# Mutations in a nanobody directed at the ribosomal processing protease Prp

The target was the ribosomal processing cysteine protease Prp from Clostridiaceae.

Target sequence: MIIIRVTRDQEKNIISYLVKGHADYAERGEDIVCASISILAQTAILALHEIAEIDIMYEVNDGHVFCKLPDDLSSDQREKARIILDTLYIGIKGTQGMYGRYIDLRDEEV

Starting nanobody (numbered sequentially, not by an antibody scheme): QVQLQESGGGLVQAGGSLRLSCAASGSIDEILLTGWYRQAPGKEREFVAAILYSGGTNYRDSVKGRFTISRDNAKNTVYLQMNSLKPEDTAVYYCAADAATSGRLRNYWGQGTQVTVSS

The predicted pose of the binder on its target:
């Protein structure tokens, strides 16, 4: 089971996410569910840094990804972060639509 | 559930030092990030410093070189060493943590500790 948790601010914008565990759909190196979620989560981190130019606080380890937006974003950075993180969420929802038994996605309010 | 308890606030002369502590207790799967925030009367809360589980740190520009965040894993306690304090550092300082508890990612806040820097 891949555990995915997304926290949102009062305006429902995503401000942090945690991806943890393994899908157990197939063996390591052959698990397309793990690979799909991993690339989505890590691409979001890269995009926040490279496109939105945000100095994010994040941690990436085997079976463990955490990312948190800083509080003091500019208006431009907030808009870019919203698009990137909403895109991540859409990708996770799409993957869950195909492999829902392997993905536990929940939103958490701050 | 996680409880955060700040301590170490007080009154200090400009140029002085204080060390804030944030002790975490309760049922914790893991603490992903612990941070310090501050709010002066009539102002918005602002980020001060944070430390990741891995030890990576981040600071507000105005406190870099003066404040140091650190962690004692054995005590589940995060410290903010505040040196060269200025009157503009006067605020209530809050500890906050992003933690996994019972399979949920939650943001927890302490009650705050007053720091007053006199000129």
């Amino acid at each position: 089971m891949i555990i995915i948790r997304v926290t949102r601010d009062q305006e429902k914008n995503i401000i942090s996410y945690l991806v943890k565990g393994h899908a157990d759909y197939a063996e390591r190196g052959e698990d397309i569910v793990c690979a799909s979620i991993s690339i989505l989560a890590q691409t979001a981190i890269l995009a926040l840094h490279e496109i939105a130019e945000i100095d994010i606080m994040y941690e990436v380890n085997d079976g463990h990804v955490f990312c948190k937006l800083p509080d003091d974003l500019s208006s431009d950075q907030r808009e870019k972060a919203r698009i990137i993180l909403d895109t991540l969420y859409i990708g996770i929802k799409g993957t869950q639509g195909m492999y829902g038994r392997y993905i536990d996605l929940r939103d958490e309010e701050v | 559930q996680v409880q955060l308890q700040e301590s170490g606030g007080g009154l200090v002369q400009a140029g002085g030092s204080l060390r804030l502590s944030c002790a975490a207790s309760g049922s914790i799967d893991e603490i992903l990030l612990t941070g310090w925030y501050r709010q002066a009367p009539g102002k918005e809360r602002e980020f001060v410093a944070a430390i990741l589980y891995s030890g990576g740190t981040n600071y507000r520009d105005s406190v870099k070189g003066r404040f140091t965040i650190s962690r004692d894993n054995a005590k589940n306690t995060v410290y903010l060493q505040m040196n060269s304090l200025k009157p503009e550092d006067t605020a209530v300082y809050y500890c906050a943590a992003d933690a996994a508890t019972s399979g949920r990612l939650r943001n927890y806040w302490g009650q705050g500790t007053q720091v007053t820097v006199s000129s």

All structures and binding outcomes described here were computational predictions, and none was measured.

## R104Q

With R104Q in CDR3, the complex was predicted to form about as readily as with the starting design, which remained the parent. Binder Arg104 had formed a salt bridge with target Glu108, and glutamine stayed against the same residue through a hydrogen bond. Binder Arg45 also gained a salt bridge to target Asp71. A neutral hydrogen-bond donor thus appeared sufficient beside this carboxylate.

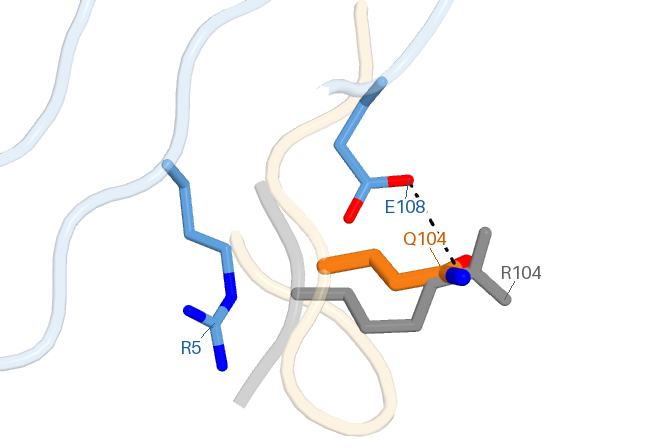
R104Q near target Arg5 and Glu108, with the old side chain in gray, the new one in orange and target residues in blue. Throughout, dashed lines are the polar contacts of just the one model drawn; the description keeps to bonds found in a majority of the models.

## N58Y

The N58Y variant, altered in CDR2, was predicted to bind more strongly than the parent. Like asparagine, the tyrosine lay against target Met57, but it also hydrogen-bonded to the backbone of the target's own Tyr58. Binder framework residue Phe47 joined the contact with Met57. The longer aromatic side chain probably helped enclose the methionine while reaching the target's main chain. N58Y was carried forward.

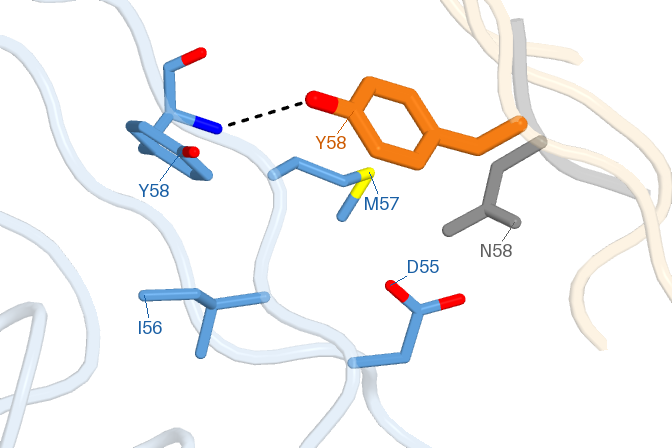
N58Y with target Asp55, Ile56, Met57 and Tyr58.

## N107R

When the binder took on N107R in CDR3, its modelled engagement with the target was impaired. Binder Asn107 had only grazed target Lys68 and Val110, whereas arginine brought a positive charge close to the lysine. Binder Asp98 also lost contact with target Phe66. These changes may have outweighed a new hydrogen bond from binder Tyr37 to target Asp71 and a contact between binder Ala50 and target Met57. Asn107 was retained.

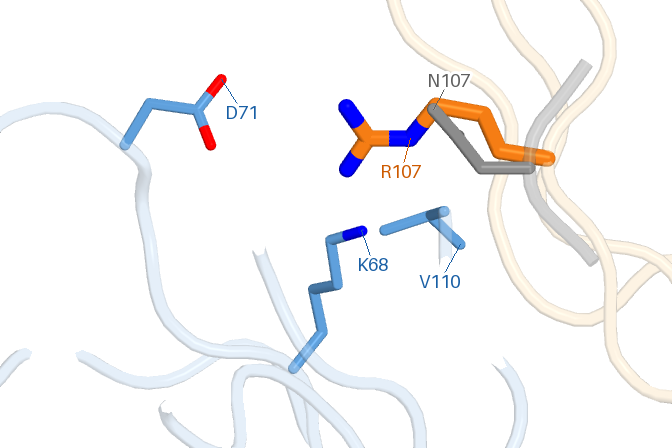
N107R with target Lys68, Asp71 and Val110.

## G103S

Computed affinity following G103S in CDR3 was essentially unchanged, and the parent was kept. Glycine and serine made the same backbone hydrogen bond to target Arg5, and no other contact shifted. Because the interaction ran through the main chain, a small added side chain probably had little to alter.

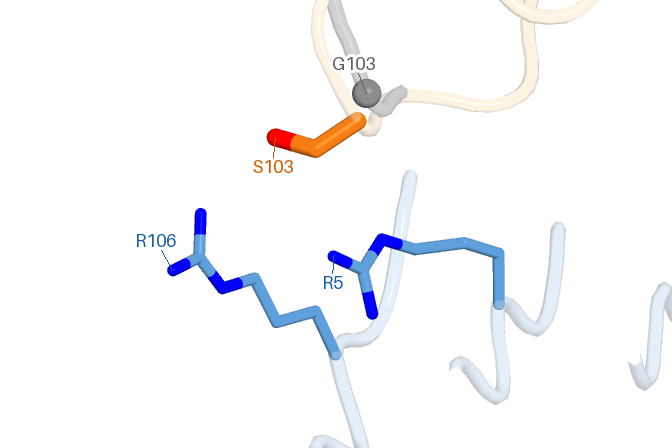
G103S with target Arg5 and Arg106.

## L105I

With L105I in CDR3, the predicted association deteriorated. Binder Leu105 had rested against target Arg5, Thr7, Tyr17 and Phe66; isoleucine kept Arg5 and exchanged the others for Leu18. Binder Leu33 and Asp98 also lost their nonpolar contacts with target Lys68 and Phe66, respectively. Since the isomers are similarly hydrophobic, the likely cause was shape, as isoleucine branches closer to the backbone. Leu105 was retained.

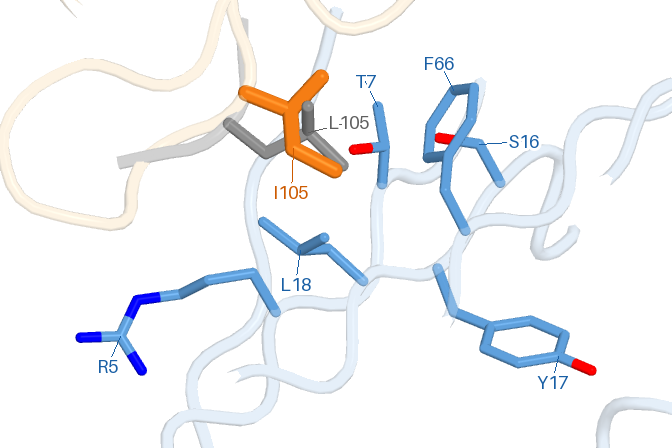
L105I with target Arg5, Thr7, Ser16, Tyr17, Leu18 and Phe66.

## N107D

After the N107D mutation, the complex was expected to form less readily, and the parent was kept. Aspartate brushed target Val110 but made no salt bridge with target Lys68, despite its complementary charge. Binder Leu105 gained contacts with target Thr7 and Ser16, while binder Glu30, Leu52 and Asp98 lost interactions with target His64, Glu59 and Phe66, respectively. Both charges had now fared worse than asparagine, suggesting that charge here unsettled the wider interface in a way that repulsion from the lysine could not explain alone.

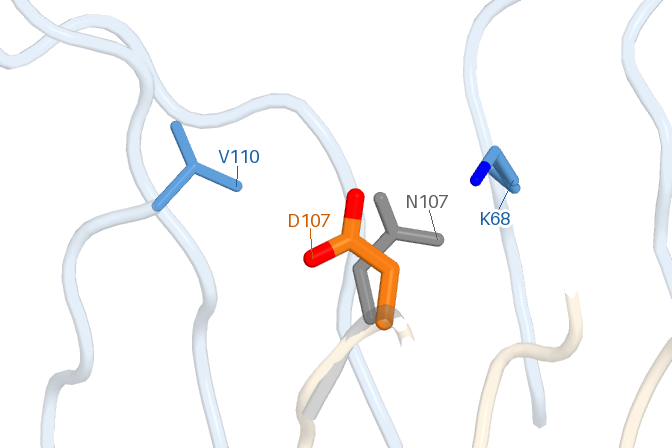
N107D with target Lys68 and Val110.

## L52I

In the model, the CDR2 variant L52I bound about as strongly as the parent. Isoleucine preserved the leucine's contacts with target Glu59 and Phe66 and additionally touched target Tyr58. This site seemed to accept either aliphatic shape, but the extra contact brought no evident benefit, and Leu52 stayed.

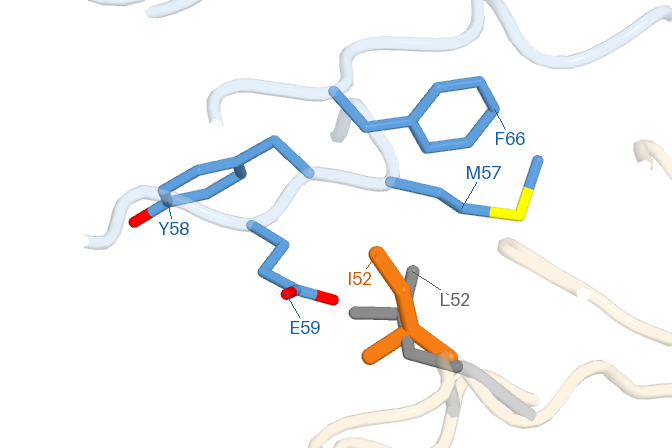
L52I with target Met57, Tyr58, Glu59 and Phe66.

## L33I

With L33I in CDR1, predicted engagement was preserved. Either side chain sat against target Met57, Phe66 and Lys68, a patch that apparently accommodated both branching patterns. Nearby, binder Ser54 gained a backbone hydrogen bond to target Glu59 as binder Leu52 lost contact with it. The mutation was not carried forward.

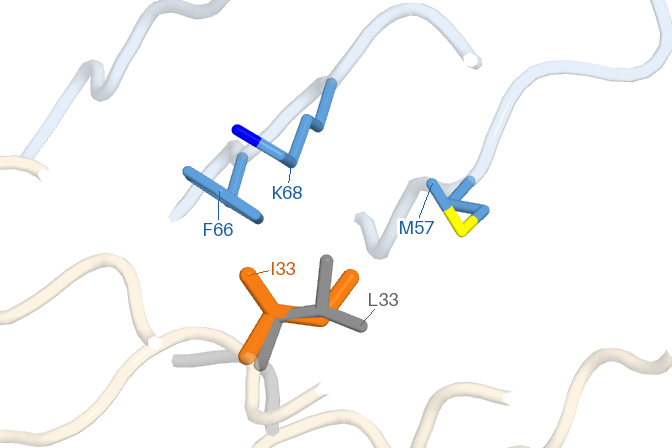
L33I with target Met57, Phe66 and Lys68.

## Y58V

Predicted affinity following Y58V turned out far lower. Valine still touched target Met57 but could not reproduce the hydrogen bond to the backbone of target Tyr58. New backbone hydrogen bonds, from binder Tyr53 and Ser54 to target Glu59 and from binder Leu105 to target Thr7, did not compensate. Asparagine, valine and tyrosine had all contacted the methionine, so tyrosine's advantage probably lay in its broad ring, its reach, or both. Binder Tyr58 was retained.

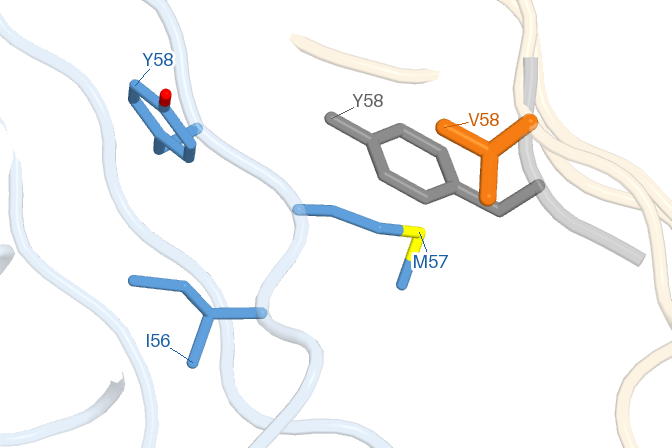
Y58V with target Ile56, Met57 and Tyr58.

## E30D

With E30D in CDR1, the modelled association seemed to hold. Binder Glu30 had made a salt bridge with target Lys20 and a hydrogen bond to target His64, whereas the shorter aspartate found no lasting partner. Binder Leu32 and Leu33 lost some packing, and binder Tyr58 lost its hydrogen bond to the target backbone. The contacts did not explain why these losses were tolerated, although exposed polar bonds often contribute little because water competes for them. The parent was unchanged.

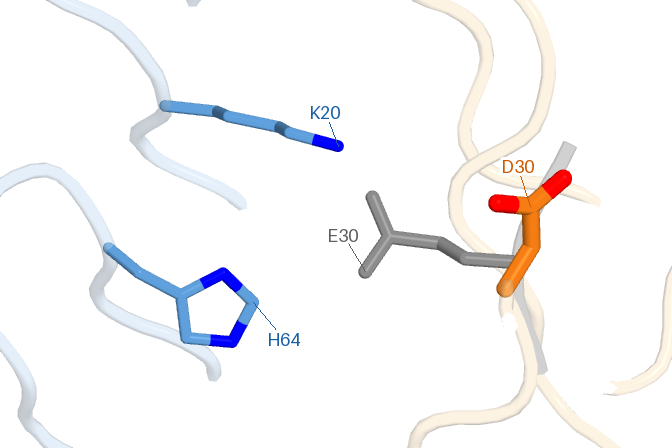
E30D with target Lys20 and His64.

## L32Y

The CDR1 mutation L32Y was predicted to make the complex form more readily. Tyrosine kept the leucine's contacts with target Leu18 and Phe66, extended to His64 and hydrogen-bonded to Lys20. Binder Tyr53 also settled against target His64, which lost its hydrogen bond with binder Glu30, and binder Ser54 gained one to target Asn61. The larger ring plausibly covered these target strands more completely. L32Y joined N58Y in the parent.

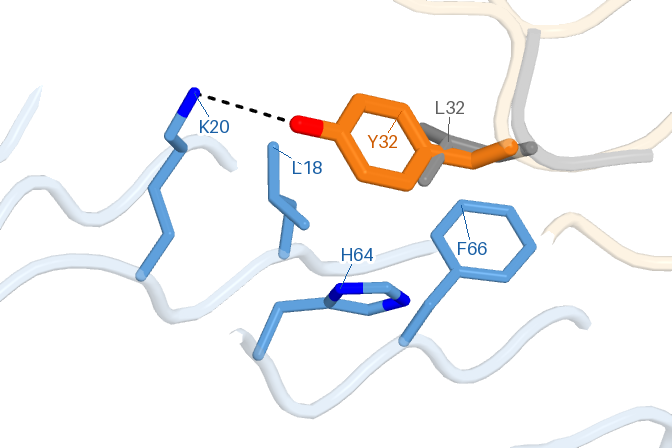
L32Y with target Leu18, Lys20, His64 and Phe66.

## A100F

The CDR3 variant A100F was computed to bind more strongly than the parent. Binder Ala100 had made no persistent target contact, whereas phenylalanine reached target Ile3, Leu18 and Lys20. Those aliphatic residues and the lysine's methylene chain offered a nonpolar surface, and burying it probably accounted for the gain. Meanwhile, binder Tyr32 lost its hydrogen bond to target Lys20, and binder Leu105 shifted from target Thr7 to Leu18. A100F was carried forward.

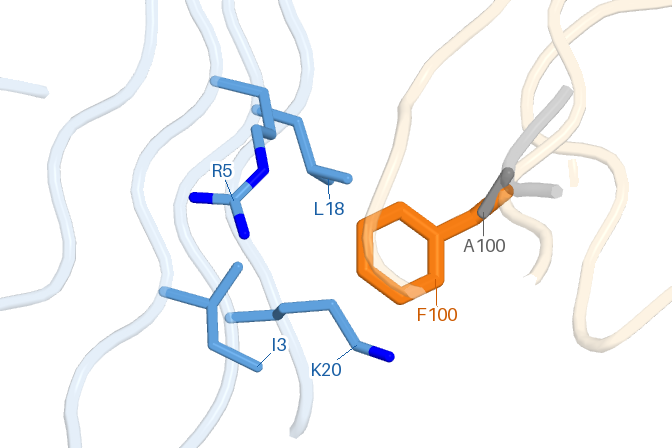
A100F with target Ile3, Arg5, Leu18 and Lys20.

## Y32L

When the binder took on the reversion Y32L, its predicted engagement was impaired. Leucine still met target Leu18 and Phe66, but neither it nor binder Tyr53 lay against target His64. Binder Leu52 also exchanged target Met57 and Glu59 for Phe66. Because Tyr32 in this parent already lacked the hydrogen bond to target Lys20, its advantage more likely came from aromatic packing and its effect on neighbouring side chains. Tyr32 was retained.

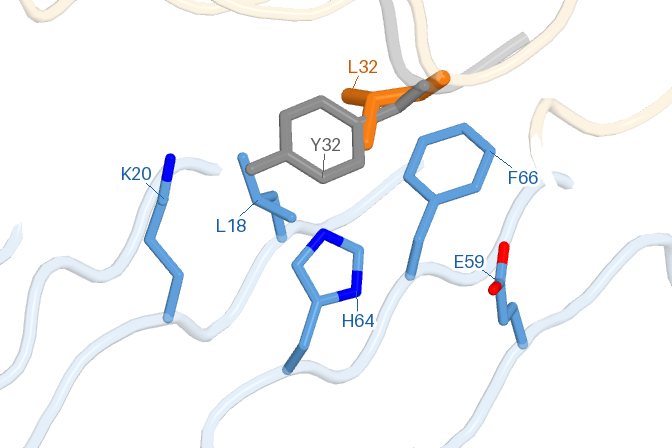
Y32L with target Leu18, Lys20, Glu59, His64 and Phe66.

## D98E

Modelled affinity following D98E in CDR3 was about the same. Glutamate maintained the salt bridge with target Lys68 and the contact with target Phe66, while giving up packing against the lysine and adding a hydrogen bond to target Ser16. Either length of acidic side chain seemed able to serve the charge pair, and Asp98 stayed in the parent.

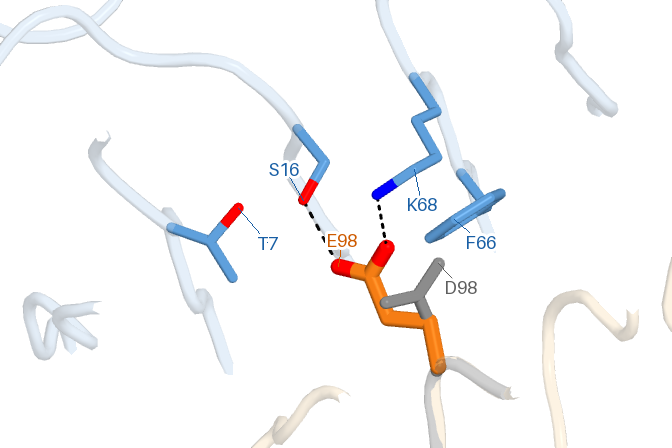
D98E with target Thr7, Ser16, Phe66 and Lys68.

## F100Y

With F100Y, the association was predicted to hold. Tyrosine covered target Ile3, Leu18 and Lys20 as phenylalanine had, and its hydroxyl gained no hydrogen bond to the target. Binder Leu105 regained contact with target Thr7 but lost a backbone hydrogen bond to target Glu108. The shared ring appeared to be the useful feature, and Phe100 was kept.

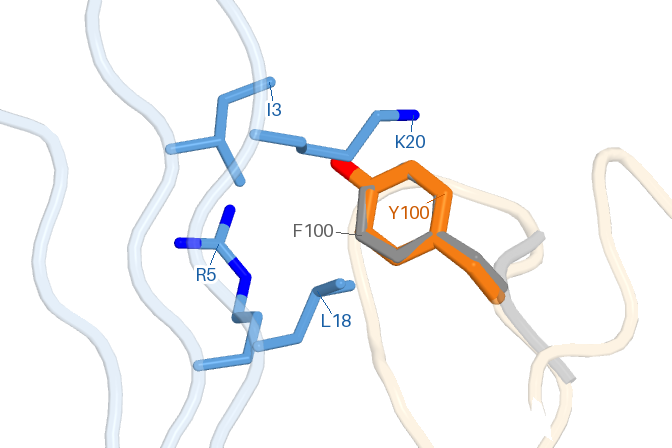
F100Y with target Ile3, Arg5, Leu18 and Lys20.

## L105H

After L105H, the complex was expected to form as readily as before. Histidine retained the contacts with target Arg5 and Leu18 and the backbone hydrogen bond to target Glu108, and also reached target Phe66. Surrounding contacts shifted, with binder Phe100 losing target Leu18. Histidine, like leucine and unlike isoleucine, is unbranched at the β-carbon, which may explain the tolerance, although L105I was tested in an earlier parent. Leu105 remained.

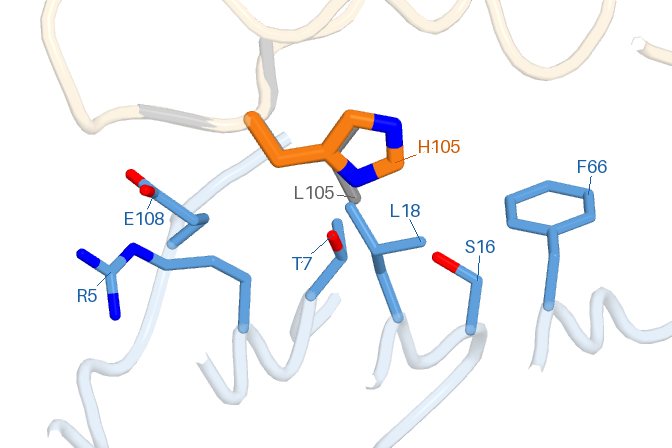
L105H with target Arg5, Thr7, Ser16, Leu18, Phe66 and Glu108.

## N107V

The N107V variant was predicted to bind about as strongly as the parent and was not adopted. Valine made only glancing contact with target Lys68 and no longer brushed target Val110. Together with the arginine and aspartate variants of an earlier parent, this suggested a peripheral position that accepted neutral side chains more easily than charged ones.

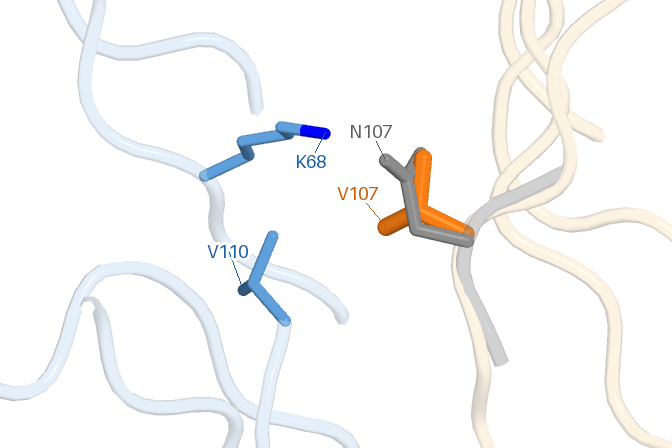
N107V with target Lys68 and Val110.

## L33V

When the binder took on L33V, its computed engagement was preserved. The smaller valine kept contact with target Phe66 but no longer reached Met57 or Lys68, and binder Asp98 drew away from target Phe66. Leucine, isoleucine and valine all touched the phenylalanine, so a modest aliphatic contact there may have sufficed. The parent was kept.

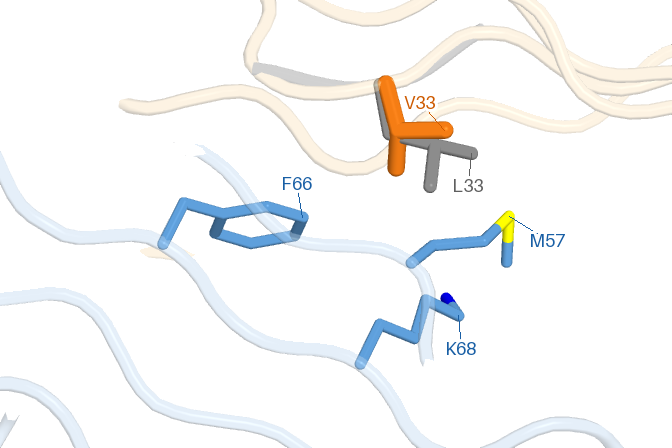
L33V with target Met57, Phe66 and Lys68.

## Final design and preferences of the target

The best design combined N58Y, L32Y and A100F. It was predicted to bind far better than the starting nanobody, and its interface was modelled with confidence.

Final sequence: QVQLQESGGGLVQAGGSLRLSCAASGSIDEIYLTGWYRQAPGKEREFVAAILYSGGTYYRDSVKGRFTISRDNAKNTVYLQMNSLKPEDTAVYYCAADAFTSGRLRNYWGQGTQVTVSS

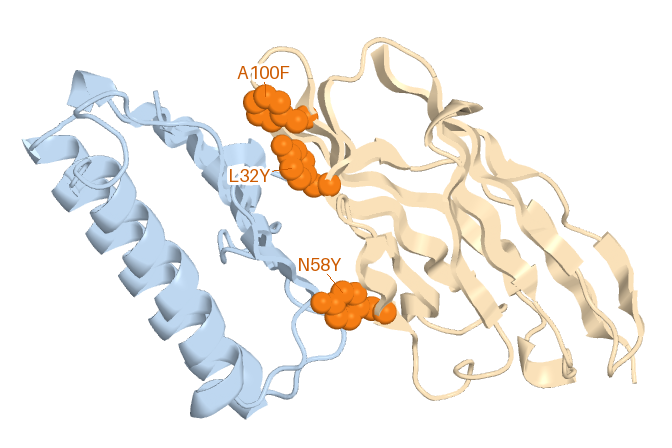
The final complex, with the target in pale blue, the binder in pale orange and side chains that differ from the start as orange spheres.

The predictions favored aromatic side chains spread over the target's strands. These were tyrosine at binder position 58, against target Met57 and the adjacent backbone; tyrosine at 32, across target Leu18, His64 and Phe66; and phenylalanine or tyrosine at 100, over target Ile3, Leu18 and Lys20.

The supporting positions were more permissive in the models. Binder positions 33 and 52 accepted each aliphatic residue tried, 98 paired either acid with target Lys68, and 105 took leucine or histidine beside target Arg5. Glycine or serine served at binder position 103, and the salt bridges of binder Glu30 and Arg104 could each be given up without evident cost.

The predictions disfavored replacing the aromatic residues with smaller ones, above all valine at binder position 58. They also argued against β-branched isoleucine at 105 and against a charge of either sign at 107, where neutral asparagine or valine was preferred.